# An antibody Fv against the copper chaperone PCu(A)C

## The starting interface

The starting design is an antibody Fv that sits across several strands and adjoining loops of the copper chaperone PCu(A)C from a Gammaproteobacteria bacterium. Every structure and binding outcome described here comes from computation, not experiment.

Target sequence: MKLLKYTVITLVFISDISLANLSLENSWVRAAPMNSTKMSAYGLLKNNTMSSFNLIRIEASGFKNTQIHQSQINKEIMSMKELKNFTIEANSEIELTPGGKHIMLQSPMKIFKIDDSVELLLFFESSYEEKVIRVNAPIKREAP

Starting design: VH: EVQLQESGTELVKPGASVKISCKASGYTSIIFDMHWVKQRPEQGLEWIGYIFMYTGTTKYNEKFKVKATLTADQSSSTAYMQLNSLTSEDSAVYFCKRRAWPRSPNLYWGQGTTLTVSS VL: DIELTQSPSSLSASLGGKVTITCKASQDENNLIGWYQHKPGKGPRLLIHYGDVLQPGIPSRFRGSGSGRDYSFSISNLEGGDIATYYCLQRGIEWTFGGGTKLEIK

Binder residues are marked HC (heavy chain) or LC (light chain), and numbering is sequential along each chain rather than by an antibody scheme.

On the heavy side, HC Asp33 forms a salt bridge with target Arg57, while HC Tyr50 rests against that arginine and hydrogen-bonds to it. HC Phe52 lies across target Arg57, Glu59, Leu121 and Phe123, and HC Tyr54 also meets target Leu121. HC Arg99 touches target Phe123 and forms a salt bridge with target Glu130, which HC Trp101 contacts too.

On the light side, LC Glu29 reaches target Lys84 and Asn85, and LC Asn30 also meets the latter. LC His49, Tyr50, Val53 and Pro56 line the target stretch from Glu125 to Tyr128, and LC Arg91 pairs with target Glu125.

Each trial makes one substitution in the reference, meaning the best design so far. The starting design is the first reference.

## HC CDR1 and CDR2 over the target strands

Trial 1, HC D33N, is predicted to destabilize the complex. HC Asp33 pairs with target Arg57 in the reference, whereas the variant cannot be placed reliably on the target. Asparagine keeps nearly the same shape but has no charge, which suggests that the charge is what matters here.

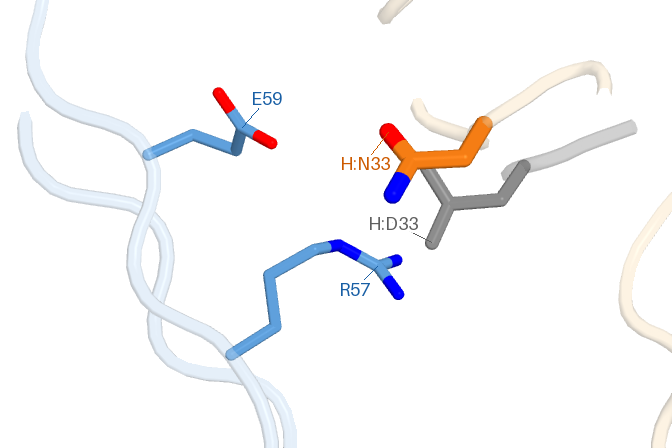
HC D33N beside target Arg57 and Glu59, with the old side chain in gray, the new one in orange and target residues in blue. Dashes in these pictures mark polar contacts in a single prediction; some don't hold up in repeat predictions, and the text doesn't count them.

Trial 2 makes HC I31L, and predicted affinity is about the same. HC Ile31 grazes target Val132 and Arg134. Leucine does likewise and also brushes target Leu121, while HC Ala100 gains a backbone hydrogen bond to target Glu130. These additions bring no clear benefit, and the two hydrophobic isomers appear interchangeable. The reference keeps isoleucine.

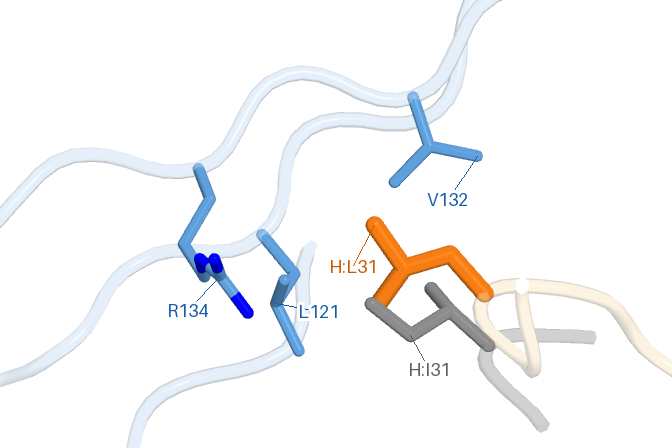
HC I31L with target Leu121, Val132 and Arg134.

In trial 3, HC Y54S gives a poorer predicted binder. The tyrosine ring lies against target Leu121, and with serine no dependable binding arrangement emerges. Serine retains a hydroxyl but lacks the ring's reach and nonpolar surface, so lost cover for that leucine is a plausible cause.

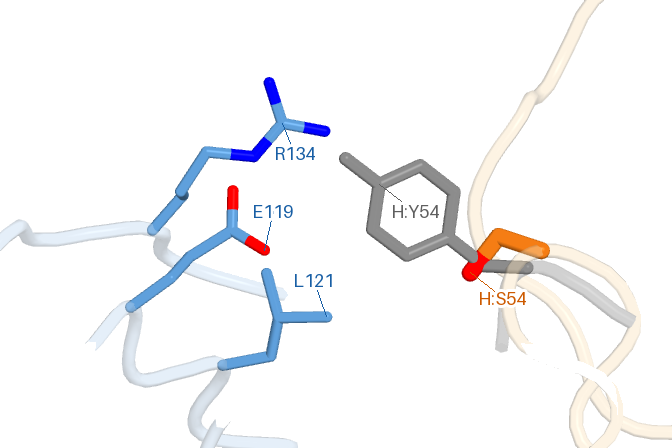
HC Y54S, with the variant laid onto the reference pose, near target Glu119, Leu121 and Arg134.

Trial 4, HC F52S, has little predicted effect. The ring's broad contact with target Arg57, Glu59, Leu121 and Phe123 shrinks to a light touch on the first two, and LC Tyr50 loses its packing and hydrogen bond with target Glu125. However, hydrogen bonds appear from HC Tyr54 to target Arg134 and from HC Thr55 to target Glu59. The polar gains may offset the losses. Phenylalanine stays.

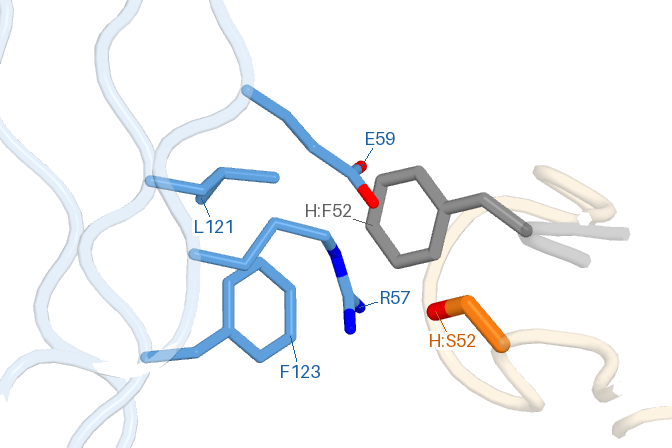
HC F52S with target Arg57, Glu59, Leu121 and Phe123.

Trial 5 introduces HC D33I, and predicted affinity is lower. Isoleucine cannot form the salt bridge to target Arg57, and the variant's placement is uncertain. Since a polar and a nonpolar neutral replacement both fall short, the likely requirement is a negative charge facing the arginine.

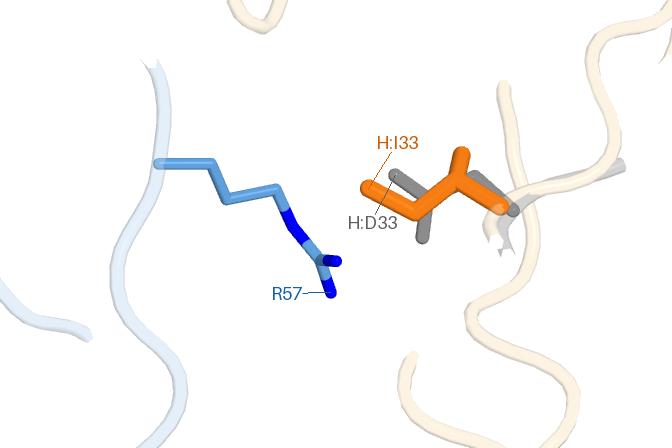
HC D33I, with the variant laid onto the reference pose, beside target Arg57.

For HC I31T, in trial 6, the predicted effect is negative. Isoleucine only skims target Val132 and Arg134, yet threonine leaves the Fv without a well-defined pose. Given that leucine is tolerated, this position seems to prefer a sizeable hydrophobic side chain to a smaller, more polar one.

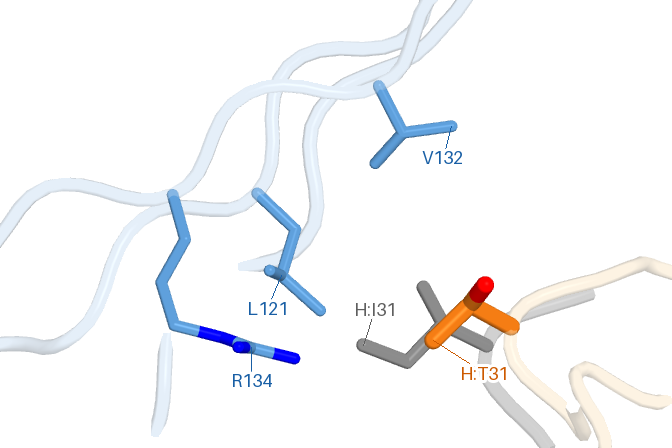
HC I31T with target Leu121, Val132 and Arg134.

## LC CDR2 and CDR3

Trial 7, LC V53L, leaves predicted affinity essentially unchanged. Valine sits against target Ser127 and Tyr128, while the longer leucine only brushes them. Elsewhere, LC His49 leaves target Ser127 and HC Trp101 gains contact with target Phe123. The exchange looks roughly even, and the starting design remains the reference.

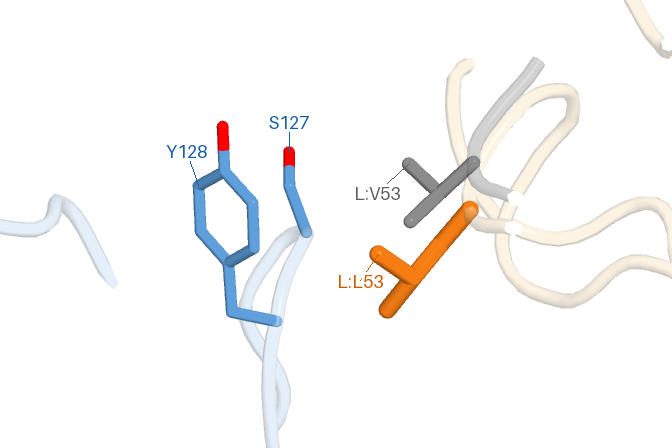
LC V53L, with the old binder laid onto the new pose, near target Ser127 and Tyr128.

Trial 8, LC E94G, is predicted to stabilize the complex. Neither glutamate nor glycine makes a steady target contact here, but the Fv shifts its position. HC Tyr54 gains a hydrogen bond to target Glu119, HC Thr57 gains one to target Glu59, and HC Trp101 settles against target Phe123. LC His49 loses its contact with target Ser127.

The effect therefore seems indirect. Glycine may let LC CDR3 adopt a different shape, or removing a negative charge may ease the approach to a site rich in glutamates. LC E94G enters the reference.

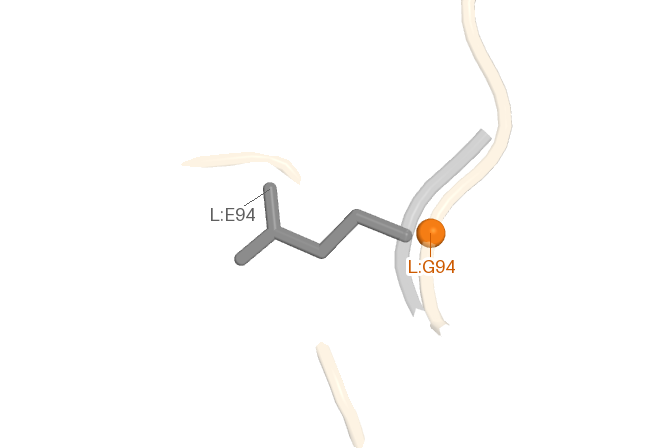
LC E94G, with the old binder laid onto the new pose and no target residue close enough to draw.

## CDR1 of both chains, HC CDR2 and HC CDR3

With HC F52Y in trial 9, predicted affinity is far lower. Phenylalanine fits among target Arg57, Glu59, Leu121 and Phe123, but the tyrosine variant finds no convincing placement. Its hydroxyl may crowd this spot or become buried without a partner. The tolerance of serine agrees with a limit on space, although that trial precedes the shift in pose.

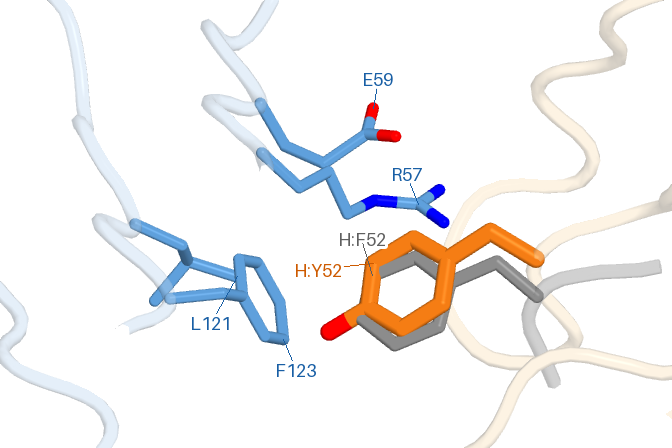
HC F52Y with target Arg57, Glu59, Leu121 and Phe123.

Trial 10, HC S29Y, has a strongly negative predicted effect. HC Ser29 has no lasting target contact, and the variant cannot be positioned with confidence, so the contacts offer no explanation. One possibility is that the bulky ring disturbs HC CDR1 or collides with the target.

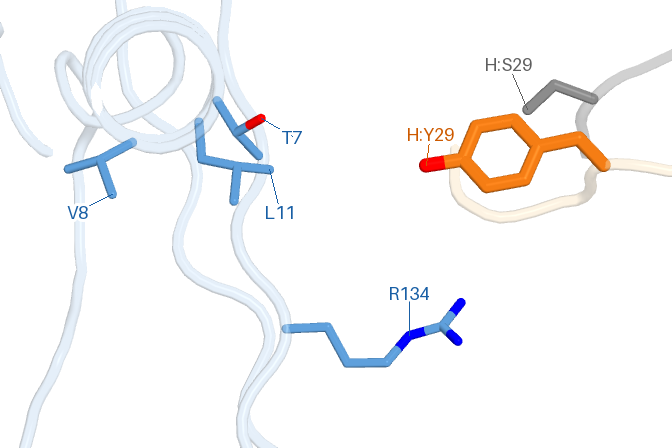
HC S29Y with target Thr7, Val8, Leu11 and Arg134.

In trial 11, LC N30G yields a comparable predicted binder. Asparagine makes only glancing contact with target Asn85 in this reference, and glycine makes none that persists. That contact apparently contributes little, and the substitution is not carried forward.

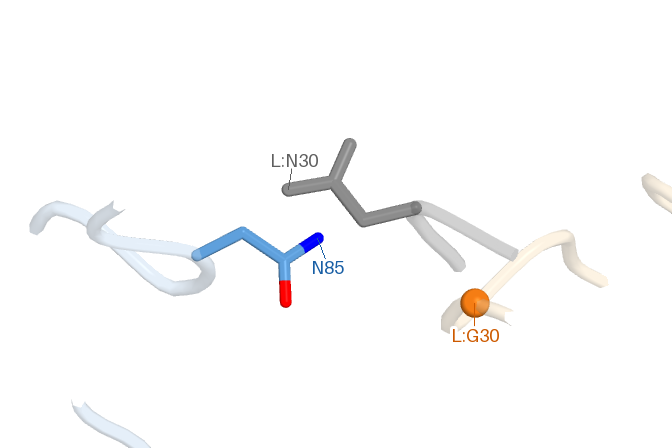
LC N30G beside target Asn85.

Trial 12 makes HC Y27L, and predicted affinity is higher. Neither side chain holds a steady contact with the target, so the gain has no direct explanation at the interface. This position often helps shape HC CDR1, and leucine might support the loop differently. HC Y27L joins LC E94G in the reference.

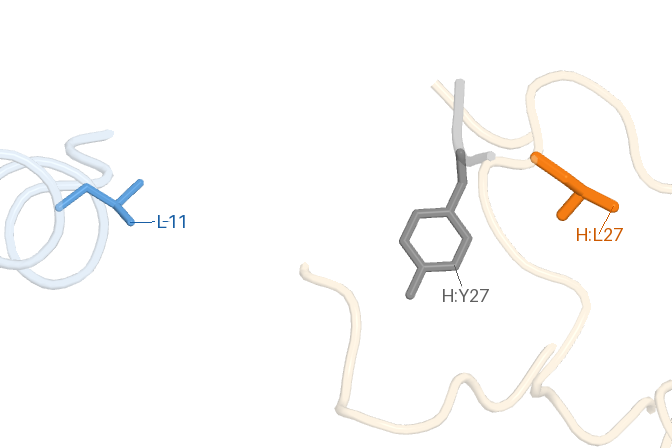
HC Y27L with target Leu11.

HC L107D, in trial 13, gives a better predicted binder. The position lies near the end of HC CDR3 and has no consistent target contact before or after. Aspartate could influence the shape or charge balance of this arginine-rich loop, though the contacts do not establish this. The reference now also carries HC L107D.

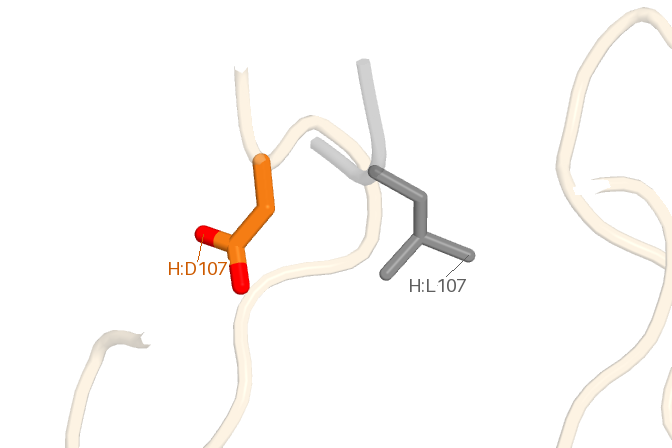
HC L107D, with no target residue close enough to draw.

Trial 14, LC L32G, is predicted to destabilize the complex severely. Leucine only grazes target Glu125, yet the glycine variant has no reliable pose. So light a contact hardly accounts for so large a loss. Leucine may instead brace the neighboring binder loops, where glycine would leave a gap and a looser backbone.

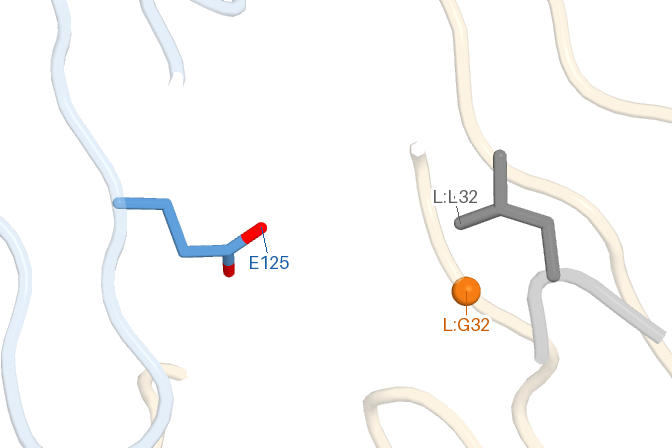
LC L32G beside target Glu125.

For trial 15, HC I30N, the predicted effect is neutral. Neither residue engages the target steadily, which may be why a polar side chain is accepted here while threonine at neighboring HC position 31 is not. The reference retains isoleucine.

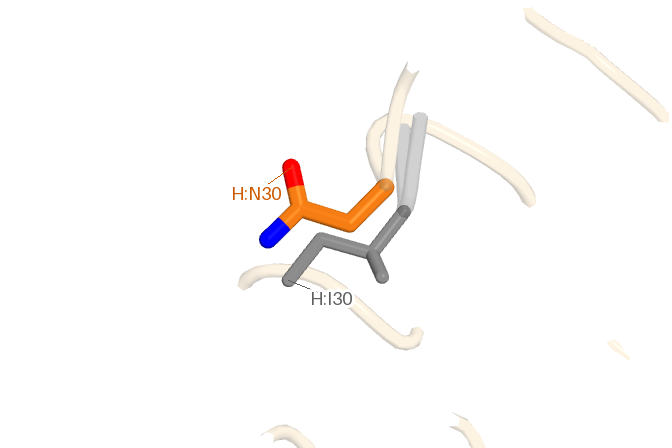
HC I30N, with no target residue near enough to be shown.

## The LC loops near target Arg57 and Tyr128

Trial 16 brings in LC I93A, a poorer predicted binder. Both isoleucine and alanine rest against target Arg57, although alanine offers less surface. In HC CDR3, Arg99 gains a salt bridge to target Glu125, but HC Pro102 loses its packing against target Glu130 and HC Arg103 loses its backbone hydrogen bond to the same residue. The larger side chain may help seat the Fv so that this loop reaches target Glu130, and the new salt bridge does not appear to compensate. Isoleucine stays.

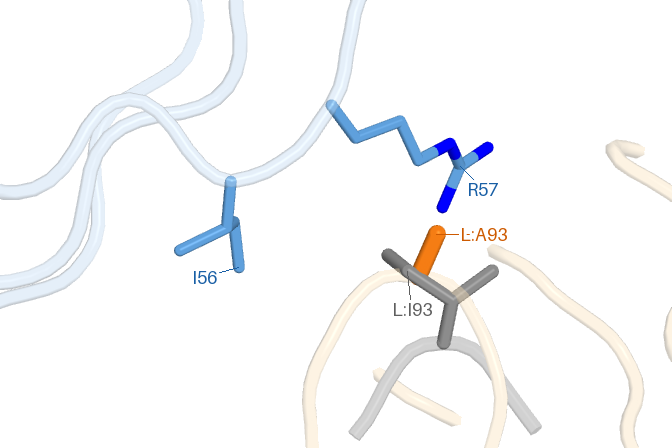
LC I93A with target Ile56 and Arg57.

In trial 17, LC V53K leaves predicted affinity about level. In this reference LC Val53 no longer makes steady contact with the target, and lysine makes none either. Together with the leucine result, this suggests a permissive position at the edge of the site. The reference is unchanged.

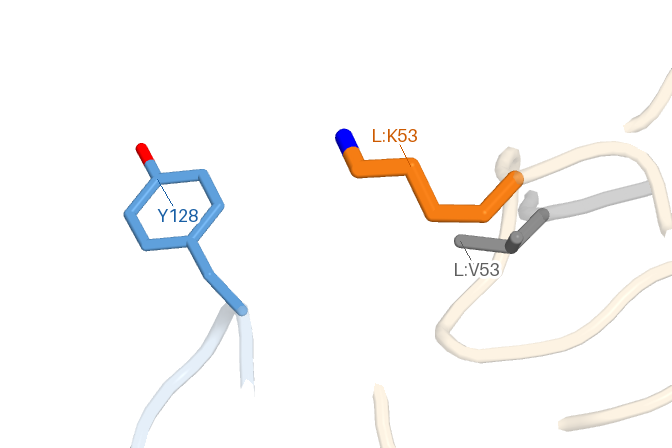
LC V53K with target Tyr128.

## The interface as a whole

The best design overall is the one from trial 13, combining LC E94G, HC Y27L and HC L107D. It is a far better predicted binder than the starting design, and its interface is modelled with moderate confidence.

Final design: VH: EVQLQESGTELVKPGASVKISCKASGLTSIIFDMHWVKQRPEQGLEWIGYIFMYTGTTKYNEKFKVKATLTADQSSSTAYMQLNSLTSEDSAVYFCKRRAWPRSPNDYWGQGTTLTVSS VL: DIELTQSPSSLSASLGGKVTITCKASQDENNLIGWYQHKPGKGPRLLIHYGDVLQPGIPSRFRGSGSGRDYSFSISNLEGGDIATYYCLQRGIGWTFGGGTKLEIK

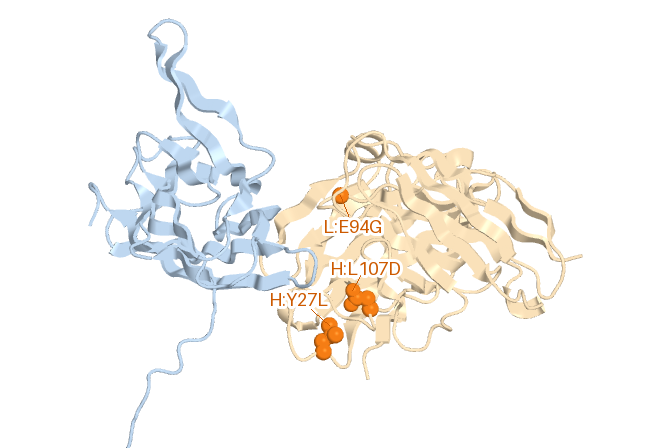
The whole final complex, with the target in pale blue, the binder in pale orange and side chains that differ from the start as orange spheres.

The site is a hydrophobic patch on the target's strands, formed by Ile56, Leu121 and Phe123 and bordered by Arg57 and several glutamates. The heavy chain supplies nearly all the final contacts. None of the retained substitutions touches the target steadily, so their predicted benefit probably comes from how the loops are shaped and presented.

At target Arg57, the predictions favor a negative charge at HC position 33 and a substantial hydrophobic side chain at LC position 93, alongside the ring and hydroxyl of HC Tyr50. At HC position 54 they favor tyrosine, which covers target Leu121 and hydrogen-bonds to target Glu119. HC Phe52 spans target Glu59, Leu121 and Phe123, although serine does about as well in the starting design.

Other modelled contacts are untested by substitution. The hydroxyl-bearing HC Thr55 and Thr57 hydrogen-bond to target Glu59, and HC Trp101 covers target Ile56 and Phe123. Target Glu130 is held by a salt bridge from HC Arg99, packing from HC Trp101 and Pro102, and a backbone hydrogen bond involving HC Arg103.

Around this core, the predictions favor glycine at LC 94, leucine at HC 27, aspartate at HC 107, and hydrophobic bulk at HC 31 and LC 32. They disfavor neutralizing HC Asp33, shrinking HC Tyr54, LC Leu32 or LC Ile93, putting threonine at HC 31, and placing tyrosine at HC 29 or HC 52.